The target was the acyl-coenzyme A thioesterase THEM4 from Bacteroidales, possibly a single domain of it. Its site combined a largely hydrophobic strand surface with neighbouring loops and a charged helix.

Target sequence: MKKIINPWIDTQGFNCIACCPTNKQGLHLEFFEEGDDIFTRWKPDDNFQGWMDTLHGGIQALLIDETAGWVVCRKLQTTGVTSKMEIQYLKPVSTKLDHLTVRARIARTMRNLAFIDAEVYDSDGTVCTKASLLFFCASKEKAAKELGFTACEVEE

Starting minibinder, 67 residues: RNEEELQALADYIVYQIRRNGGELEADDFDFDFDEDDEDFREVIRLAAERNGETFEEIREKLRRAFQ

In silico complex, binder last:
């Protein structure tokens, strides 16, 4: 697996709740490429609960959405926005886990559209949540012009 | 092409119209439009319905963008 380099880390105004390391309220996620998959590993805690000891479903949606966004950046080398997300919550995710893992990959692309499949795994590797996402992908010209995107690379 | 893709393309067009203040820009698209293609005509129809416009109004936005 290879760690994804965040191209926005030094960009003025960058403060993403999911991946900016200096956002005091943020999750500080880091992302990795492994074959067709982009993934992150995250340790939940009680600050993110919905019901007691249970990870809020909205936090899972946030994790999924960010992971899928990095699929677009890394695999399609552009930026995108989420048009829709369908989430099926199969098993509660405890806020007491040592970690959880989110994996995502391209299911298919068509024009400016990316269809992405994602899963949330608990520490035992059980699939707790499945998602299907549609991203609207910017043209490379627009990604560069509006967001300063040049490339999404990985560490060696 | 399947129905899901045509609906998603219509949603993309509506998204771009709304983001661009009522118009379309050629550099928002990775592809050229063929007005005579039946699938593309269905995309225009769906976009028109979803954005509360006529088929011709959407078609003219596309023509202006790709002049």
């Amino acid at each position: 697996m290879k760690k994804i380099i965040n191209p926005w880390i030094d960009t003025q105004g960058f403060n993403c709740i999911a991946c900016c390391p200096t956002n005091k309220q943020g999750l500080h996620l880091e992302f990795f490429e492994e074959g067709d998959d982009i993934f992150t590993r995250w340790k939940p805690d009680d600050n993110f609960q919905g019901w007691m000891d249970t990870l809020h479903g909205g936090i899972q949606a946030l994790l999924i959405d960010e992971t899928a966004g990095w699929v677009v950046c890394r695999k399609l080398q552009t930026t995108g926005v989420t048009s829709k997300m369908e989430i099926q919550y199969l098993k509660p995710v405890s806020t007491k886990l040592d970690h959880l893992t989110v994996r995502a990959r391209i299911a298919r692309t068509m024009r400016n559209l990316a269809f992405i499949d994602a899963e949330v795994y608990d520490s035992d590797g059980t699939v707790c949540t499945k998602a299907s996402l549609l991203f609207f992908c910017a043209s490379k010209e627009k990604a560069a012009k509006e967001l300063g995107f040049t490339a999404c690379e990985v560490e060696e | 092409r399947n129905e899901e893709e045509l609906q998603a393309l219509a949603d993309y067009i509506v998204y771009q119209i709304r983001r661009n203040g009522g118009e379309l820009e050629a550099d928002d698209f990775d592809f050229d439009f063929d007005e005579d293609d039946e699938d593309f005509r269905e995309v225009i129809r769906l976009a028109a319905e979803r954005n509360g416009e006529t088929f011709e109004e959407i078609r003219e936005k596309l023509r202006r963008a790709f002049q």

At the start, the binder's first helix lay across the strands, with E4 and E5 pairing with target R108, and A8, L9, Y12 and Y15 covering hydrophobic side chains. Binder R19 reached target E146, and the acidic binder loop that followed met target K142, S139 and N112. All structures and effects described here were predicted by computation, and none was checked by experiment.

Each candidate was made from the current lead, the best design up to that point, and compared with it. Mutations always refer to the binder.

## Candidate 1: E5F and L9A

E5F with L9A was predicted to weaken binding greatly. In the first helix, F5 lay against target R108, T109, M110 and F115 but could not keep the salt bridge to R108, while A9 no longer reached target M110. Either loss may have contributed.

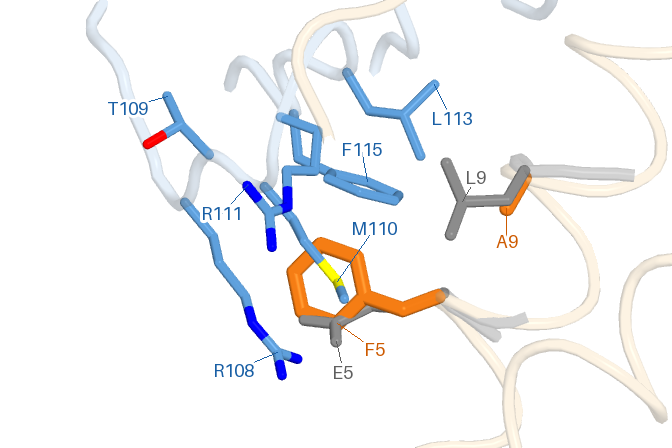
E5F and L9A near target R108, M110 and F115, with old side chains in gray, new ones in orange and target residues in blue. In every panel, a dashed line is a polar contact in that particular model; the discussion ignores those that don't recur across predictions.

## Candidate 2: D11F

Predicted binding weakened with D11F. The first-helix aspartate had only grazed target F136, whereas phenylalanine packed against it. Pairing aromatic rings is often favorable, so this contact did not explain the result.

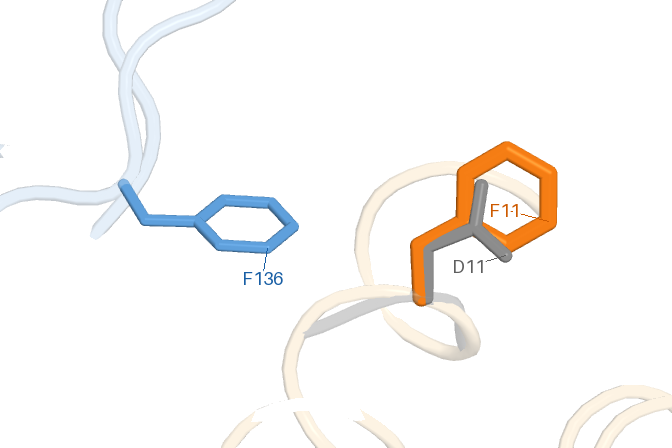
D11F beside target F136.

## Candidate 3: R19H

R19H was predicted to weaken binding. Arginine had formed a salt bridge from the first helix to target E146, despite the nearby positive charge of target K142. The shorter, mostly neutral histidine made no lasting contact, suggesting that reach and charge mattered here.

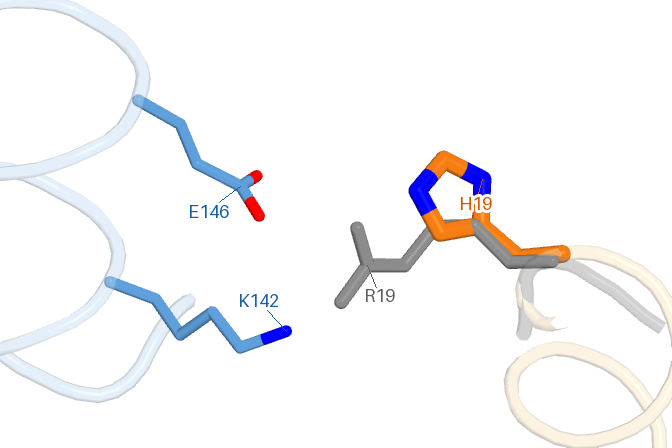
R19H with target K142 and E146.

## Candidate 4: D27P

The loop mutation D27P weakened modelled binding. Proline kept the backbone hydrogen bond to target S139 and the packing against E141 and K142, but lost the salt bridge to K142. Its rigid ring may also have strained the loop, so charge need not have been the cause.

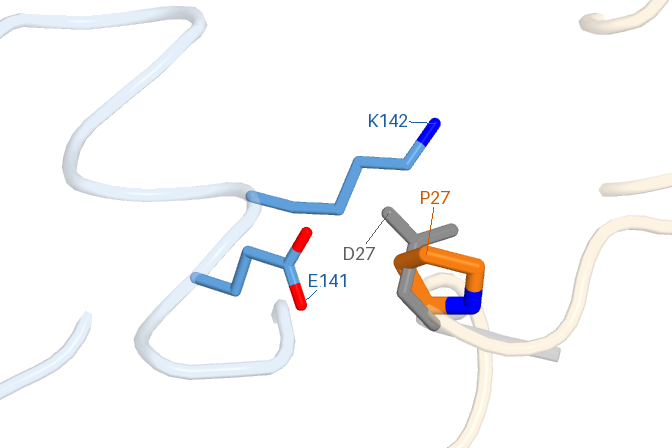
D27P with target E141 and K142.

## Candidate 5: L9V

L9V was expected to weaken binding. Leucine had rested on target M110, which valine only brushed, and binder E4 and E5 lost their packing against target F115. A shorter, beta-branched side chain probably seated the helix less well.

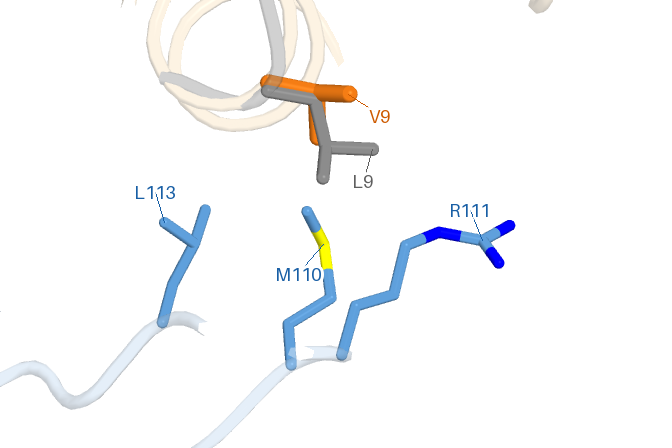
L9V near target M110, R111 and L113.

## Candidate 6: Y12F

Y12F was predicted to strengthen binding, and this candidate became the current lead. The first-helix ring still lay against target N112 and F136, but gave up its hydrogen bond to N112 and its packing with L113. Binder D27 gained a salt bridge to target K145. The hydroxyl was apparently dispensable, perhaps because its hydrogen bond did not repay the cost of shedding water.

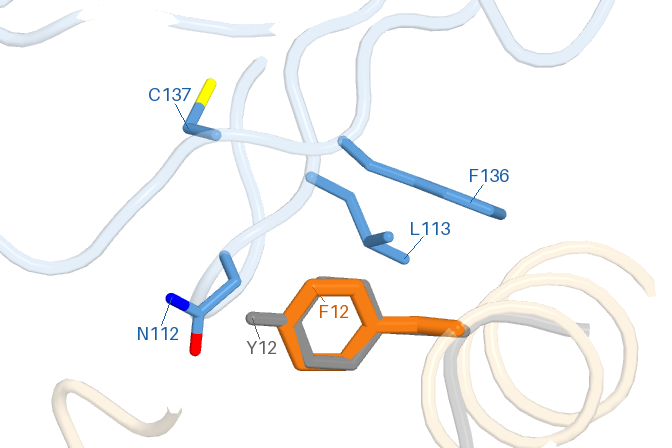
Y12F among target N112, L113, F136 and C137.

## Candidate 7: A8E

With A8E, computed binding weakened. In the current lead, this first-helix alanine had lightly touched target L113, F115, L134 and F136. Glutamate packed against L134 and paired with target K84, but binder E4 lost its salt bridge to target R108, and binder E5 slipped off target F115. A larger, charged residue seemed to suit this hydrophobic patch poorly.

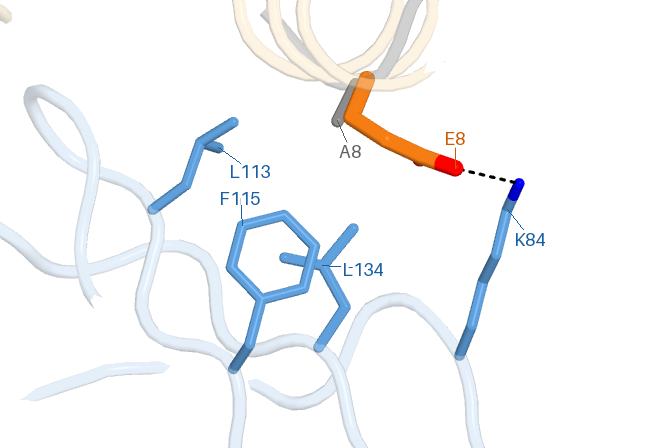
A8E with target K84, L113, F115 and L134.

## Candidate 8: D27R and F29I

Together, the loop mutations D27R and F29I were predicted to weaken binding sharply. R27 kept the backbone hydrogen bond to target S139, but lost the salt bridges to K142 and K145 and brought positive charge close to the latter. Binder position 29 stayed at the fringe of the interface. Repulsion was a plausible cause, although the mutations were not separated.

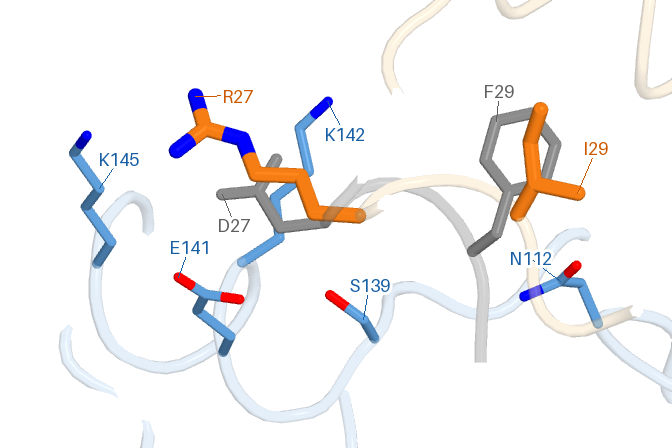
D27R and F29I near target N112, S139, K142 and K145.

## Candidate 9: E5M and R19Y

Combining E5M and R19Y weakened predicted binding. M5 packed against target R108, M110 and F115, but neither it nor binder E4 now formed a salt bridge with R108. Y19 offered target E146 a hydrogen bond in place of a salt bridge. Charge pairing was thus lost at both ends of the first helix, and either end could have mattered.

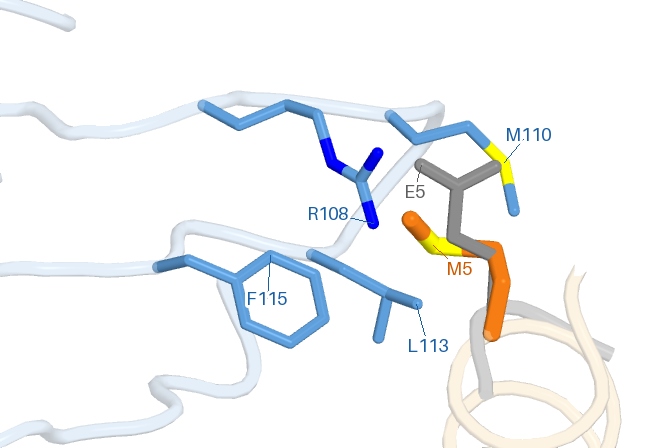
E5M with target R108, M110, L113 and F115.

## Candidate 10: F29W

F29W was predicted to weaken binding. Both rings only skimmed target N112 and S139, so the contacts gave no explanation. The bulkier tryptophan may have disturbed the binder's own loop.

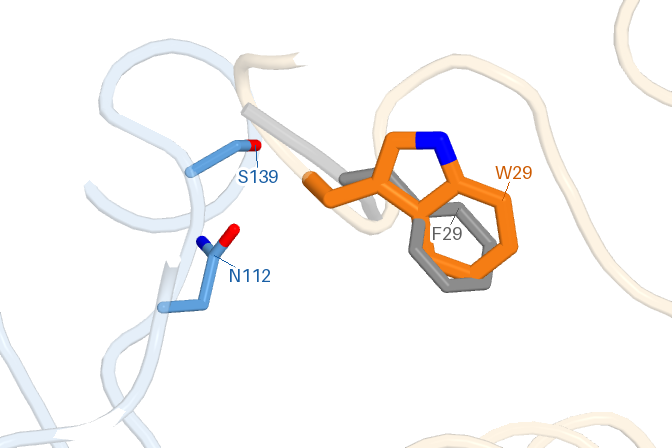
F29W near target N112 and S139.

## Candidate 11: D27N and D28Q

D27N with D28Q weakened modelled binding substantially. The loop kept its backbone hydrogen bonds to target S139 and N112, and N27 added a hydrogen bond to target E141. However, the neutral amides gave up the salt bridges to target K142 and K145. The loop probably needed some negative charge at this pair of positions to complement the lysines.

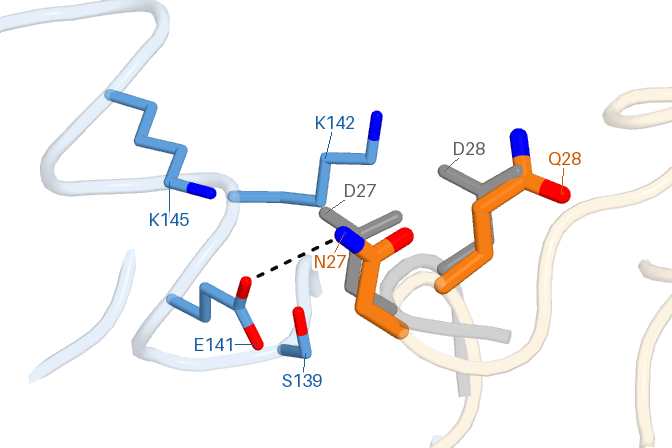
D27N and D28Q with target S139, E141, K142 and K145.

## Candidate 12: E5S and F31T

E5S and F31T left predicted binding about the same and were not kept. S5 hydrogen-bonded to target R108 in place of the salt bridge and still touched M110, though it no longer packed against F115. In the loop, T31 exchanged packing for a hydrogen bond to target R111, which also gained one from the backbone of binder D32. These polar contacts may have offset the losses.

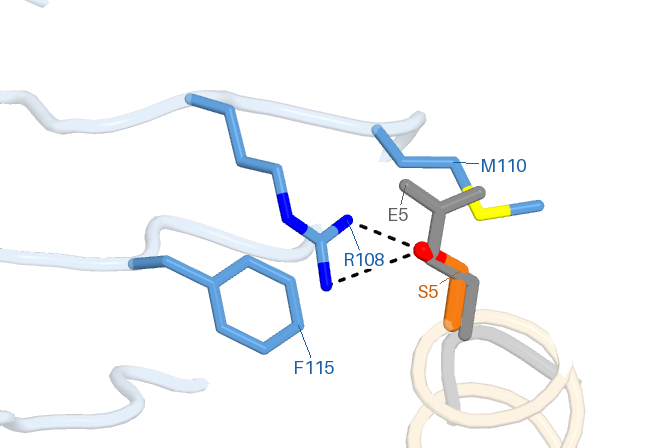
E5S with target R108, M110 and F115.

## Candidate 13: D27S and E38P

Pairing D27S with E38P made little difference to computed binding, and the current lead stood. S27 retained only the backbone hydrogen bond to target S139, losing the lysine salt bridges but also the like-charge approach to target E141, changes that may have cancelled. Position 38, in the binder's second helix, made no stable target contact before or after.

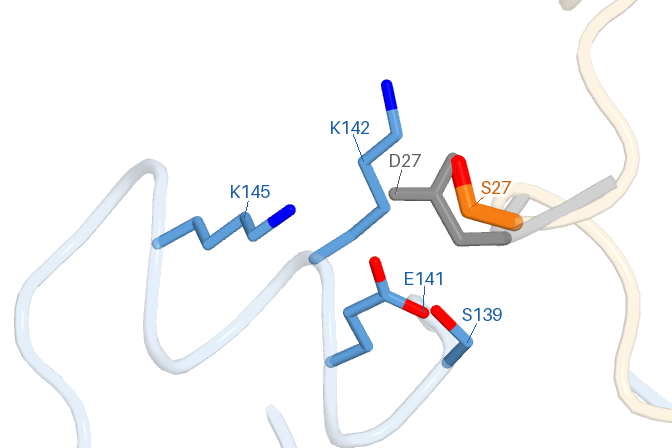
D27S with target S139, E141, K142 and K145.

## Candidate 14: R1M and D27S

R1M with D27S was predicted to strengthen binding, and both were carried forward. At the binder's N-terminus, arginine had made no lasting contact, whereas methionine settled against target M110. S27 again kept just the backbone hydrogen bond to target S139. Since D27S had been neutral alongside E38P, the added hydrophobic contact was a plausible source of the gain, but R1M was never tried alone.

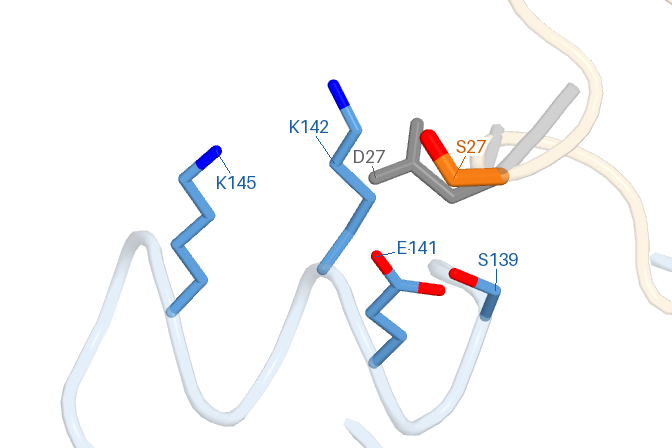
D27S beside target S139, E141, K142 and K145.

## Candidate 15: N2H and D11V

N2H plus D11V was expected to weaken binding. Near the N-terminus, H2 lost a faint contact with target R108. V11 packed against target F136, while binder L9 drew away from target R111. As with D11F, a hydrophobic residue at position 11 accompanied a setback, though here N2H could have shared the blame.

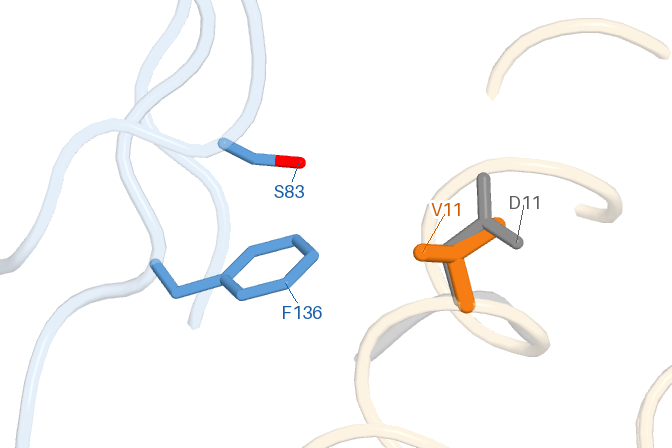
D11V with target S83 and F136.

## Candidate 16: R19Y and F29L

With R19Y and F29L, predicted binding became much weaker. Tyrosine again replaced the salt bridge to target E146 with a hydrogen bond. L29 only grazed target N112, and packing was lost between binder D30 and target S139, and between binder L9 and target R111. This fitted a preference for the original residues at both positions without showing which mattered more.

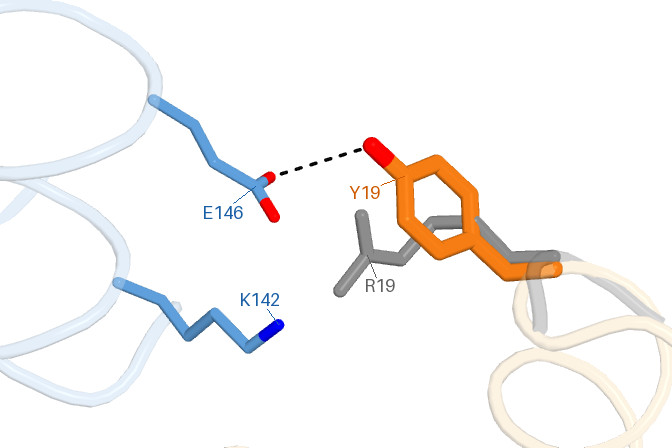
R19Y with target K142 and E146.

## Candidate 17: E5K

E5K was predicted to weaken binding severely. Glutamate had paired with target R108, whereas lysine placed a like charge beside it and lost the packing against target F115. Repulsion was the likely cause, and a new salt bridge from binder D11 to target K84 did not make up for it.

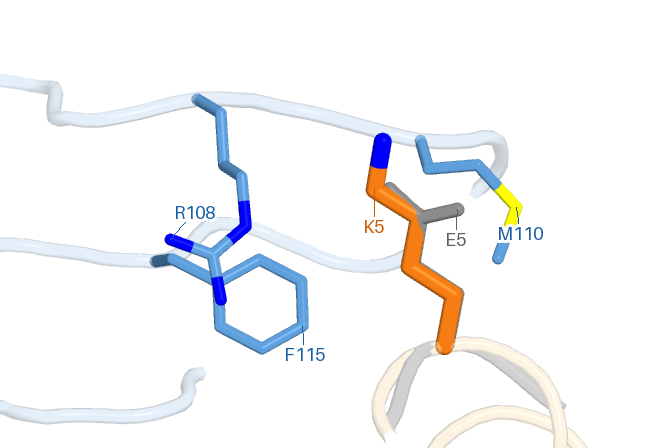
E5K with target R108, M110 and F115.

## Candidate 18: F40L and R50K

F40L and R50K, both in the second helix, left modelled binding essentially unchanged and were not adopted. Leucine, like phenylalanine, only brushed target R111, and neither residue at position 50 held a target contact. Such conservative changes at the margins seemed to be tolerated.

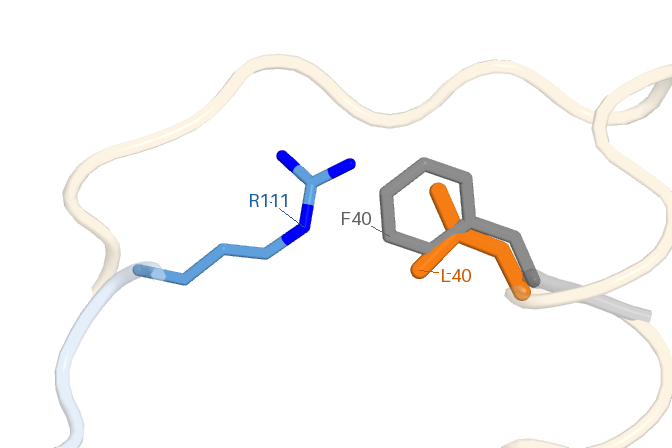
F40L near target R111.

## Candidate 19: D30T and F40L

D30T with F40L was predicted to strengthen binding, giving a new current lead. In the loop, T30 kept aspartate's contacts with target N112 and S139, and added hydrogen bonds to the N112 side chain and the backbone of target R111 and N112. L40 remained marginal. Binder D37 gained a salt bridge to target R111 and binder S27 packed against target E141 and K142, although binder L9 and F12 lost some packing. F40L had been neutral alongside R50K, which suggested, without proving, that threonine's hydrogen bonds drove the gain.

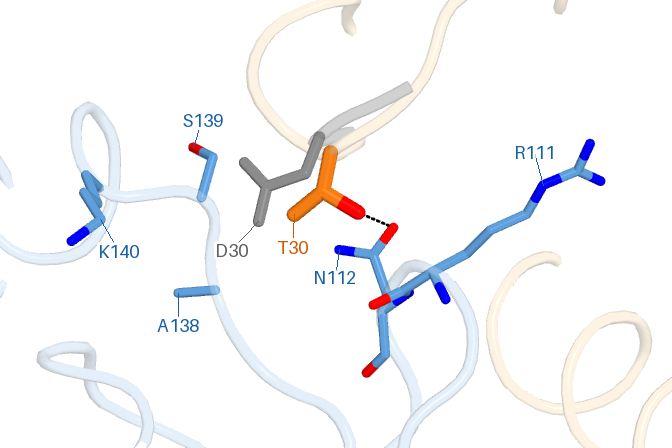
D30T among target R111, N112, A138, S139 and K140.

## The resulting design

The best design overall was candidate 19, which carried R1M, Y12F, D27S, D30T and F40L and was predicted to bind far more strongly than the starting design.

Final sequence: MNEEELQALADFIVYQIRRNGGELEASDFTFDFDEDDEDLREVIRLAAERNGETFEEIREKLRRAFQ

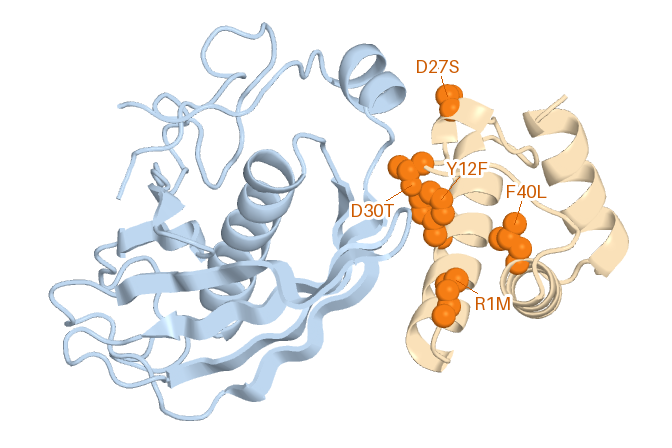
The final complex, with the target in pale blue, the binder in pale orange and side chains that differ from the start as orange spheres.

## What the target wanted from a binder

The predictions favored a helix with a hydrophobic face over the target's strands: a small alanine at binder position 8, a full-length leucine at 9 and phenylalanine at 12. Binder Y15, never varied, covered target V81 and F136, and binder M1 extended the packing to target M110. Complementary charges flanked this face, with binder E4 and E5 at target R108 and binder R19 at target E146. Serine at 5 was tolerated alongside F31T.

In the binder's loop, the predictions favored negative charge facing target K142, supplied by E25 and D28, together with small polar residues: serine at 27 by target S139 and threonine at 30 by target R111 and N112.

They disfavored positive charge at binder position 5, glutamate at 8, shorter side chains at 9, hydrophobic residues at 11, proline at 27, and the replacements tried for R19 and F29. Paired mutations also argued against arginine at 27 and against neutralizing 27 and 28 together.